User: The target is a protein containing an antitoxin Xre/MbcA/ParS-like toxin-binding domain, and the binder is a nanobody.

Target sequence: MKSHRDAKDSARDPRKVIAQLGTTGDELARTLGLDKDATRRMESDDIQRRIGSMLEVLSKVEPRFGSMIMAYAWYRFEPLSGFSGETAMELVRCDRVQDVLTYIDAVNAGVHA

Starting nanobody: EVQLLESGGGEVQPGGSLRLSCAASGFTFSDYYMSWYRQAPGKQREWVSTIGVEGEAYYAESVKGRFTISRDNAKNTLYLQMSSLRAEDTAVYYCAKVFSGRGTSISPDPLYWGQGTLVTVKP

Predicted complex (target, then binder):
């Protein structure tokens, strides 16, 4: 049960995420839904949760594109079949991350290829 | 209809340079992320580089510092300047139209590929 926490959060450091996805801090904040809040940022725990949900989706879809940068573009822009034209980003912002993960599992299995 | 026409491939010595071009038509070029991919003999197609709608450039680690992606929206043309070429860069290079950079579509955009242009780096 232990020893899995020694990775330090480096995968969830906003600066490392920005570099990994080839984006900017402002764009990442918009993707995570942070810029719709008041001028004060949400708690650090909430930011980490939003990053974690996004990275879980990106990691599952990345093999389809061969690049985290391309996975991130897909996340923000590709409407998903069966979700009324909403993107993965919009669904995750609405706490529907499991619906997105299920969709990706179907796509990765080649059912919709 | 979307068309992507790659050119500029050829044979080159190690350490040499080539510039690839991709002429695009049938869509609003300036609204889209555009990419280069490559496929070496016997290998899967791999991502090389992407350029966003504001000119932000991204590279696979294997080409970073040696390749430069650029776009000319007035000419609907995507470029890849390759330098310090190595034998492992030998591949067919493909231009790809990927996603709208504006998030305005309510239905999926199909991924489109060009026909490819062959780059051979000789020993």
């Amino acid at each position: 049960m232990k020893s899995h926490r020694d990775a330090k959060d480096s995968a969830r450091d906003p600066r490392k995420v920005i570099a990994q996805l080839g984006t900017t801090g402002d764009e990442l904040a918009r993707t995570l839904g942070l810029d719709k809040d008041a001028t004060r940022r949400m708690e650090s725990d909430d930011i980490q949760r939003r990053i974690g949900s996004m990275l879980e989706v990106l990691s599952k879809v990345e093999p389809r594109f061969g690049s985290m940068i391309m996975a991130y573009a897909w996340y923000r822009f590709e409407p998903l079949s069966g979700f009324s034209g909403e993107t993965a980003m919009e669904l995750v912002r609405c706490d529907r991350v499991q619906d997105v993960l299920t969709y990706i599992d179907a796509v990765n299995a080649g059912v919709h290829a | 209809e979307v068309q992507l026409l790659e050119s500029g491939g050829g044979e080159v010595q190690p350490g040499g340079s080539l510039r690839l071009s991709c002429a695009a038509s049938g869509f609003t070029f300036s609204d889209y992320y555009m990419s280069w991919y490559r496929q070496a003999p016997g290998k899967q197609r791999e991502w090389v580089s992407t350029i966003g709608v504001e000119g932000e450039a991204y590279y696979a680690e294997s080409v970073k510092g040696r390749f430069t992606i650029s776009r000319d929206n007035a000419k609907n043309t995507l470029y890849l300047q390759m330098s310090s070429l190595r034998a492992e860069d030998t591949a067919v290079y493909y231009c790809a139209k990927v996603f709208s950079g504006r998030g305005t579509s309510i239905s999926p955009d199909p991924l489109y590929w060009g026909q490819g242009t062959l780059v051979t780096v000789k020993p």

What is the site like?

Reply: It is a largely helical surface centred on target residues Arg64 to Ser81, where hydrophobic side chains such as Phe65, Met70, Trp74 and Phe77 lie among charged ones. Numbering runs sequentially along each chain and follows no antibody scheme. Every structure and binding effect described here is predicted by computation, not measured.

User: The starting design is the current lead. What does V98Y do to it?

Reply: Val98, in the binder's CDR3 loop, rests against target Met70. The mutant is a poorer predicted binder, and no reliable arrangement of the complex emerges. Tyrosine may be too bulky for the space that valine fills.

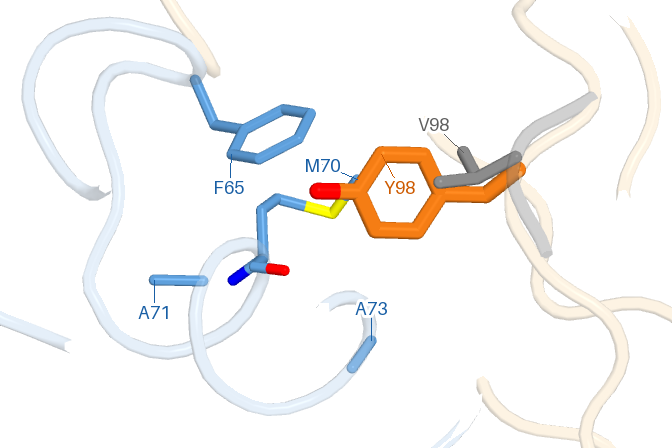
V98Y is overlaid on the earlier pose near target Phe65, Met70 and Ala73, with the old side chain gray, the new one orange and target residues blue. These views use one predicted model apiece and draw its polar contacts as dashes; the description keeps to bonds found in a majority of the models.

User: What about S35I+G103A?

Reply: Binder Ser35, in CDR1, grazes target Met70, and Gly103, in CDR3, grazes target Phe77. The predicted effect is negative, leaving the binder's placement uncertain. Isoleucine could crowd the interface, or alanine could restrict the loop, but the pair does not separate these possibilities.

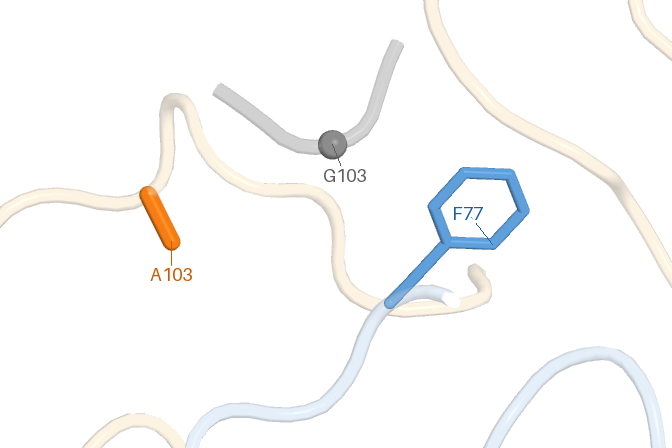
G103A is superimposed on the earlier pose beside target Phe77.

User: How does F99L fare?

Reply: Phe99 of CDR3 lies against target Phe65, Ala73, Trp74, Phe77 and Glu78. Leucine makes a poorer predicted binder, with no dependable pose. It is still hydrophobic, but probably cannot cover this patch as a flat ring does.

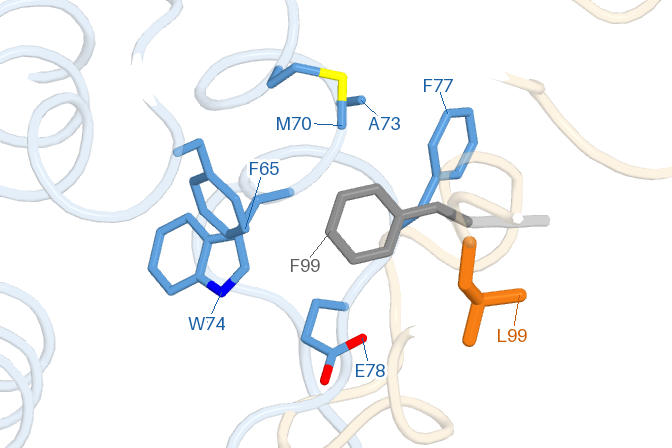
F99L is overlaid on the earlier pose among target Phe65, Trp74 and Phe77.

User: And Y33M?

Reply: Tyr33 of CDR1 hydrogen-bonds to target Arg76 and leans on target Phe77. The predicted effect is neutral, so the starting design stays. Methionine contacts target Ala73 and Phe77, and binder Trp47 gains contact with target Met70. The added nonpolar contact may offset the lost ring and hydrogen bond.

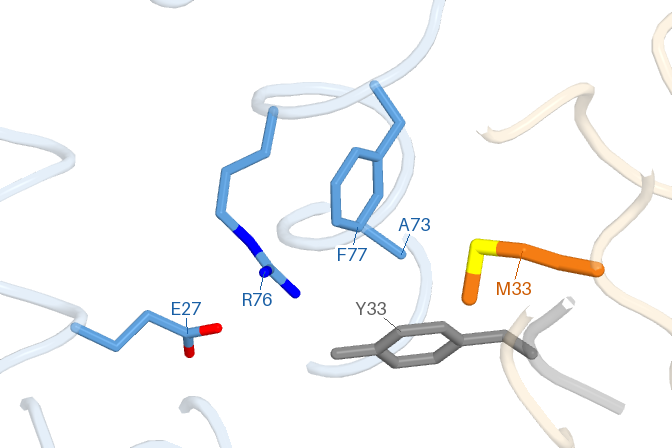
Y33M is shown with target Ala73, Arg76 and Phe77.

User: What if that tyrosine changes by Y33F instead?

Reply: This keeps the ring next to target Phe77 and removes the hydroxyl that bonds to target Arg76. The mutant is a better predicted binder and becomes the current lead. Phe33 still meets target Phe77, binder Trp47 reaches target Met70, and the backbone of binder Ser100 hydrogen-bonds to target Glu78. The bond to Arg76 seems dispensable, and a plain ring may let the interface settle more favorably.

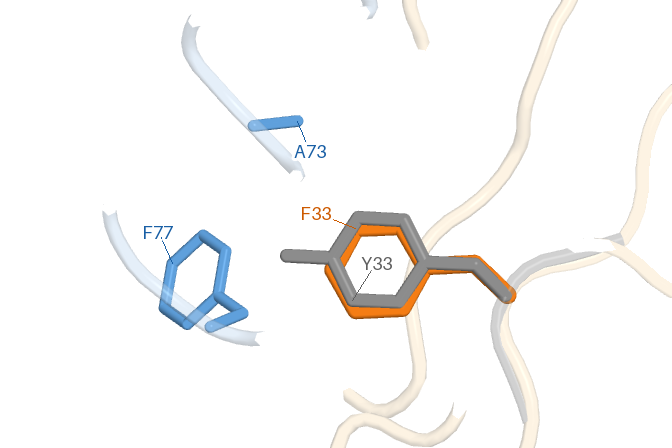
Y33F appears beside target Ala73 and Phe77, with the old binder overlaid on the new pose.

User: With Phe33 in place, what does F99W do?

Reply: Binder Phe99 now touches target Phe65, Met70, Ala73, Trp74 and Glu78. The predicted effect is strongly negative, and the complex cannot be modelled with confidence. Being aromatic is apparently not enough, perhaps because the double ring overfills the space.

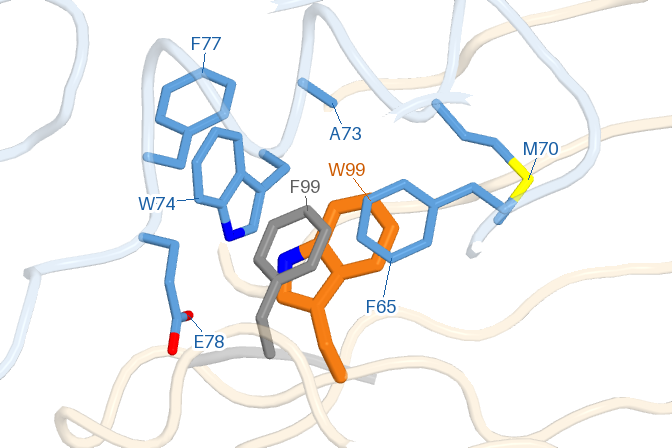
F99W is shown among target Phe65, Met70, Ala73 and Trp74.

User: How about G101R?

Reply: Gly101 in CDR3 only brushes target Phe77. Predicted binding is essentially unchanged, and the change is not kept. Arginine lies against target Phe77, but binder Phe99 loses target Met70, and binder Ser100 loses its bond to target Glu78. The gain and losses may cancel.

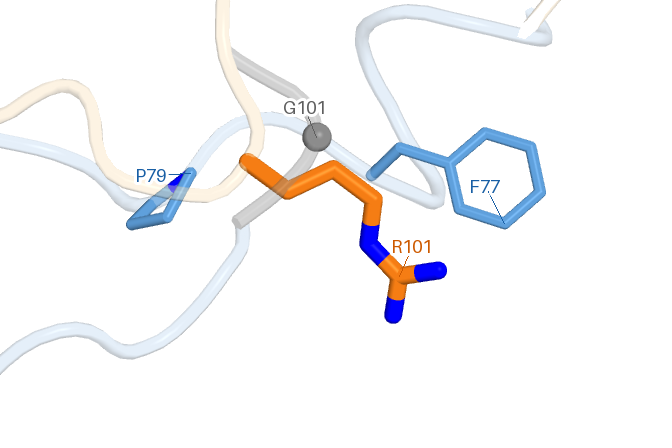
G101R is drawn with target Phe77 and Pro79.

User: What happens with T50N?

Reply: Thr50 in CDR2 sits against target Met70. This mutant is a poorer predicted binder, without a trustworthy pose. Threonine offers a methyl group to the methionine, and asparagine's polar amide is probably a less suitable neighbor.

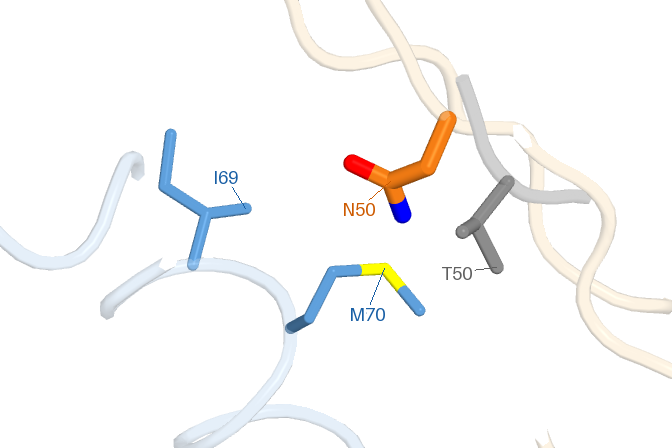
T50N appears next to target Ile69 and Met70.

User: And P110D+L111I?

Reply: Both are in CDR3, where Pro110 lightly touches target Arg64 and Val111, and Leu111 lightly touches target Arg64. The result is a much better predicted binder, so both changes enter the current lead. Binder Ile111 packs against target Phe65, while Asp110 makes no lasting target contact. Isoleucine's branching may suit that ring, and replacing proline may let the loop reshape. Neither change is tested alone, so neither can take the credit.

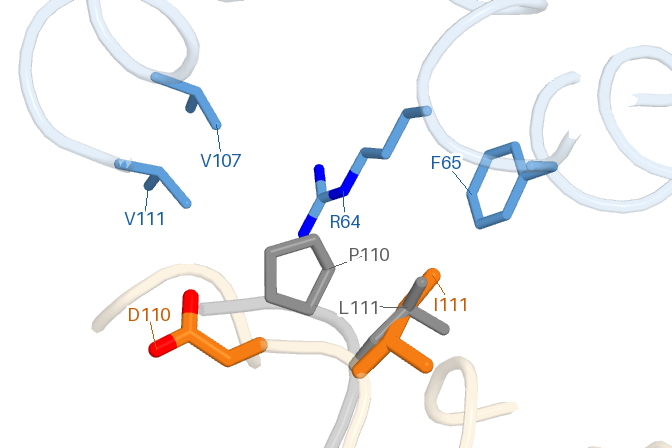
P110D+L111I is shown with target Arg64, Phe65, Val107 and Val111.

User: What does D109S do next door?

Reply: Binder Asp109 makes only glancing contact with target Arg64. The predicted effect is positive, and Ser109 is carried forward. Its backbone hydrogen-bonds to target Arg64 and its side chain to target Glu78, although binder Ser100 loses its own bond to that glutamate. A small hydroxyl plausibly suits this spot because it can donate a hydrogen bond to a carboxylate that aspartate would repel.

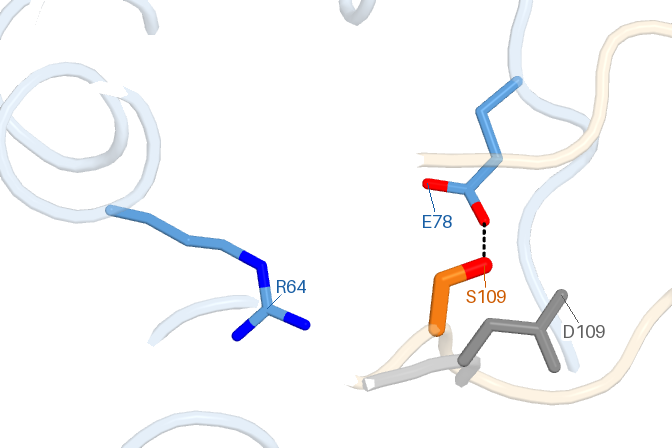
D109S is drawn with target Arg64 and Glu78.

User: What about I106S?

Reply: Ile106 in CDR3 skims target Ser81. The predicted effect is neutral, and the current lead stands. Serine skims the same residue, which suggests that isoleucine's hydrophobic bulk contributes little here.

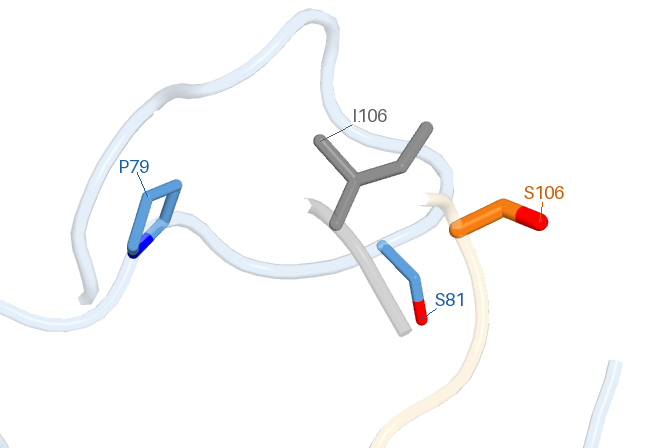
I106S appears near target Pro79 and Ser81.

User: How does F33L+F99R come out?

Reply: Binder Phe33 contacts target Phe77, while binder Phe99 occupies the patch around target Phe65, Met70 and Trp74. The mutant is a far poorer predicted binder, with no reliable placement. Burying arginine's charge among nonpolar residues is a likely cost, though losing the ring at position 33 may also matter.

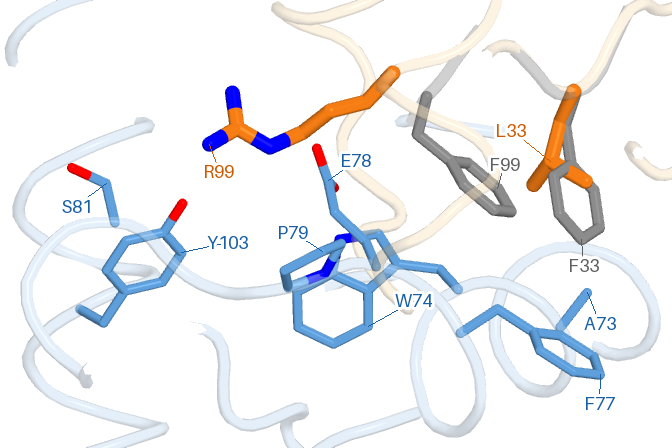
F33L+F99R is overlaid on the earlier pose near target Ala73, Trp74, Phe77 and Glu78.

User: And E54D?

Reply: Glu54 in CDR2 has no persistent contact with the target. The mutant is neither a better nor a poorer predicted binder, and it is set aside. Aspartate also finds no steady partner, so shortening the side chain while keeping its charge probably leaves the interface undisturbed.

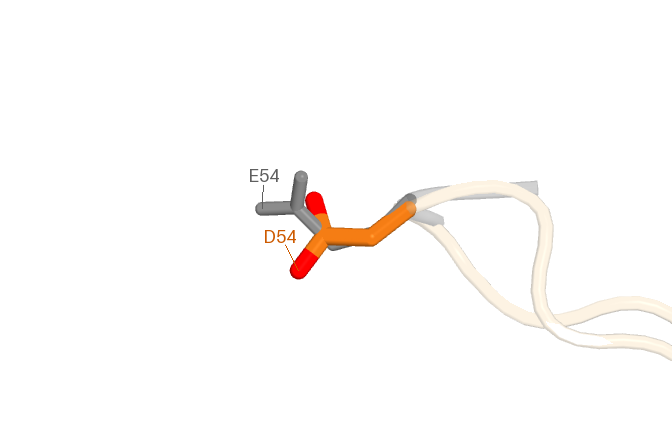
E54D is shown with no target residue close enough to draw.

User: What does F99L do in the current lead?

Reply: Here binder Phe99 contacts target Phe65, Met70, Ala73, Trp74 and Glu78. The predicted effect is strongly negative. Leucine keeps those contacts except Glu78, while binder Ser109 loses its bond to that glutamate and binder Tyr37 stops packing against target Phe65. Binder Phe33 gains target Ala73, and binder Ser100 regains its backbone bond to Glu78, but these apparently do not compensate. The ring at position 99 may help hold its neighbors in place.

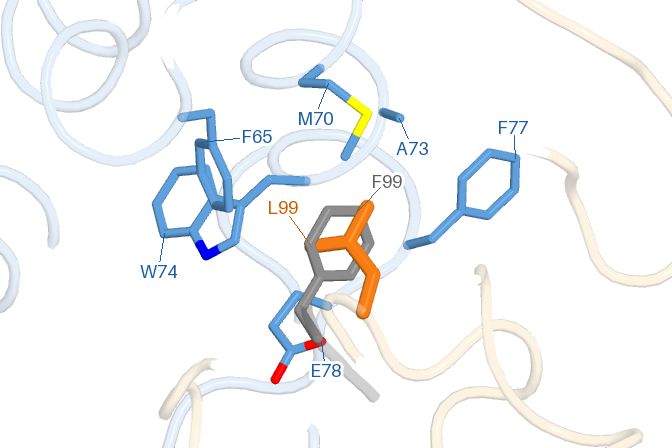
F99L is drawn among target Phe65, Met70, Trp74 and Glu78.

User: What about S100R+G101Y?

Reply: In CDR3, Ser100 grazes target Phe77, Glu78 and Pro79, and Gly101 grazes target Phe77. Together the changes give a poorer predicted binder. Arg100 keeps the same faint contacts, Tyr101 rests on target Phe77, and binder Arg102 gains both packing and a backbone-to-backbone hydrogen bond with that residue. These added contacts do not explain the decline.

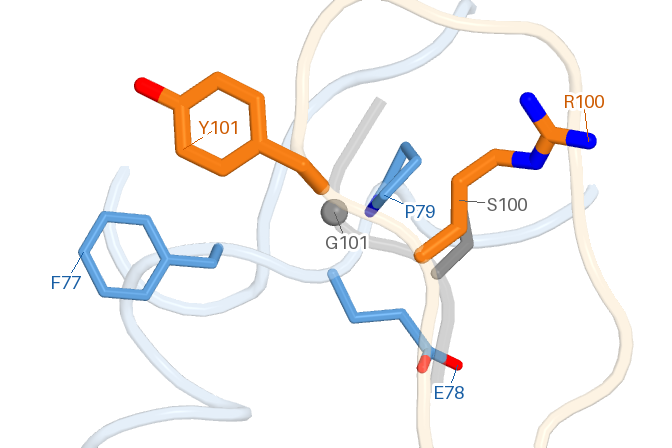
S100R+G101Y appears with target Phe77, Glu78 and Pro79.

User: How does I106L compare with the current lead?

Reply: Binder Ile106 just reaches target Ser81. Predicted binding stays about level, so isoleucine remains. Leucine makes the same marginal contact, and with serine also tolerated, this position looks peripheral.

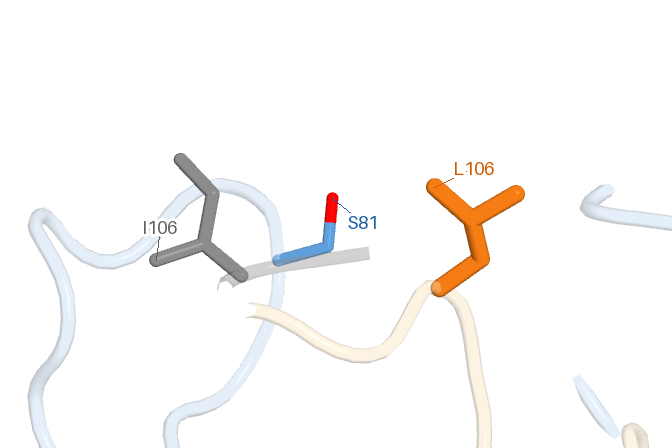
I106L is shown near target Ser81, with the old binder overlaid on the new pose.

User: And T50R?

Reply: Binder Thr50 still lies against target Met70. Arginine makes a much poorer predicted binder, and no convincing complex forms in the model. Taken with asparagine, this suggests that the position has little tolerance for longer, more polar side chains.

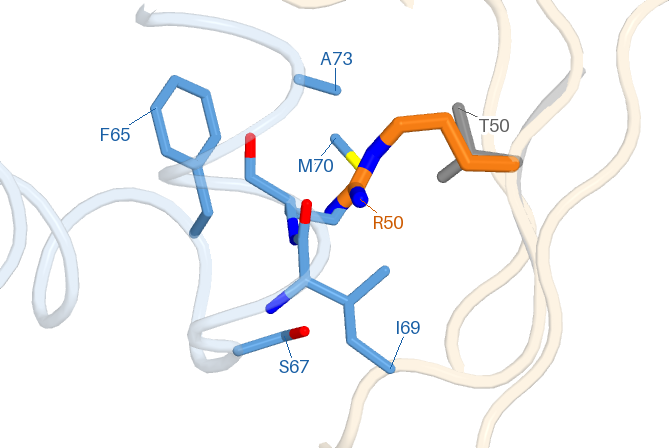
T50R is superimposed on the earlier pose near target Ser67, Ile69 and Met70.

User: What is the effect of Y58V?

Reply: Tyr58 in CDR2 leans on target Ile69. The predicted effect is large and negative. Valine still touches Ile69, so the contact partners alone do not account for it. A broad ring may cover that surface in a way that a short side chain cannot.

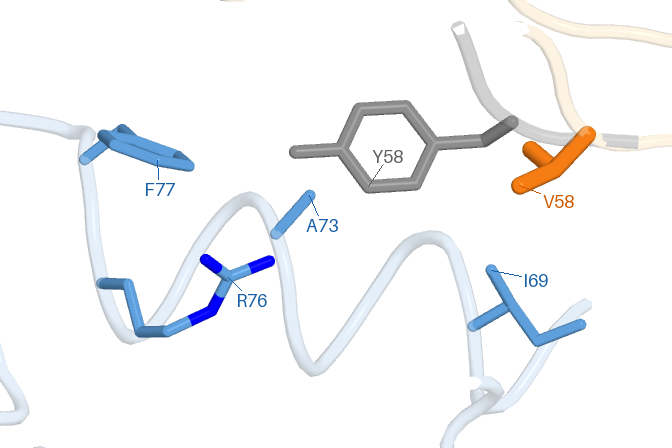
Y58V is drawn with target Ile69, Ala73, Arg76 and Phe77.

User: What about F33M+S105M?

Reply: Binder Phe33 rests on target Phe77, while Ser105 in CDR3 has no stable target contact. This mutant is a far poorer predicted binder whose pose is uncertain. Losing the ring may contribute, but methionine roughly matches tyrosine at position 33 in the starting design, so S105M or the combination could also be responsible.

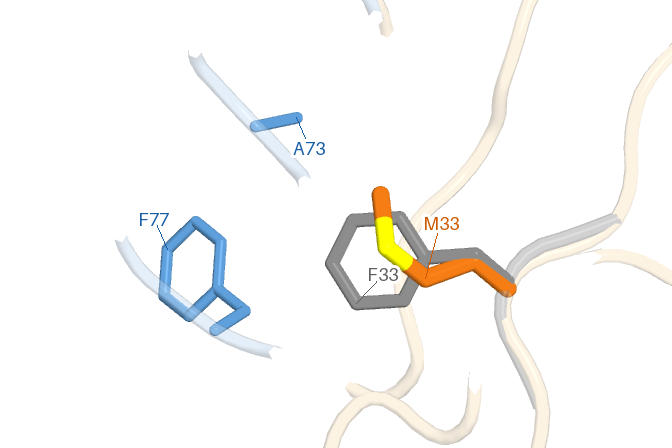
F33M is overlaid on the earlier pose beside target Ala73 and Phe77.

User: Which design is best overall?

Reply: It is the one carrying Y33F+D109S+P110D+L111I. It is a much better predicted binder than the start, although confidence in its modelled interface is only moderate.

Its sequence: EVQLLESGGGEVQPGGSLRLSCAASGFTFSDYFMSWYRQAPGKQREWVSTIGVEGEAYYAESVKGRFTISRDNAKNTLYLQMSSLRAEDTAVYYCAKVFSGRGTSISPSDIYWGQGTLVTVKP

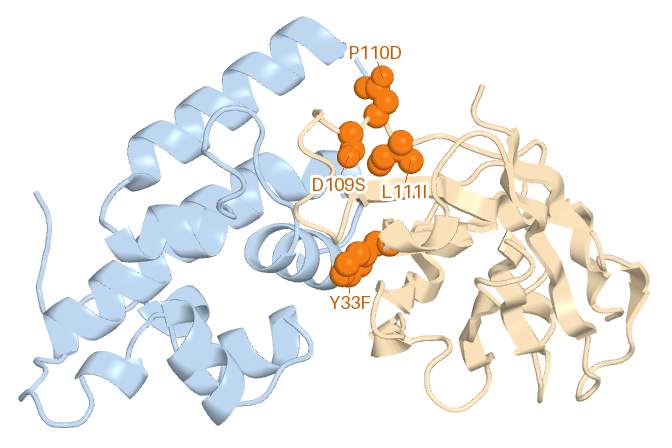
The whole final complex shows the target in pale blue and the binder in pale orange, with side chains that differ from the start as orange spheres.

User: So what does this target want from a binder?

Reply: The predictions favor a closely fitted hydrophobic core. At its centre is binder Phe99, against target Phe65, Met70, Ala73 and Trp74, where both leucine and tryptophan fall short. Compact Val98 and Thr50 in the binder suit target Met70. Around them, the predictions prefer phenylalanine at binder position 33 against target Phe77, and tyrosine over valine at 58 against target Ile69. Framework residues Tyr37 and Trp47 also contact the target, though no mutant tests them.

Further along CDR3, the models favor serine at 109, hydrogen-bonded to target Arg64 and Glu78, and the Asp110 and Ile111 pair, with the isoleucine against target Arg64 and Phe65. Binder positions 54 and 106 tolerate the changes tried. The predictions argue against extra bulk at binder position 98, longer polar side chains at 50 and replacing Phe99, and they show no benefit from the added contacts between binder position 101 and target Phe77.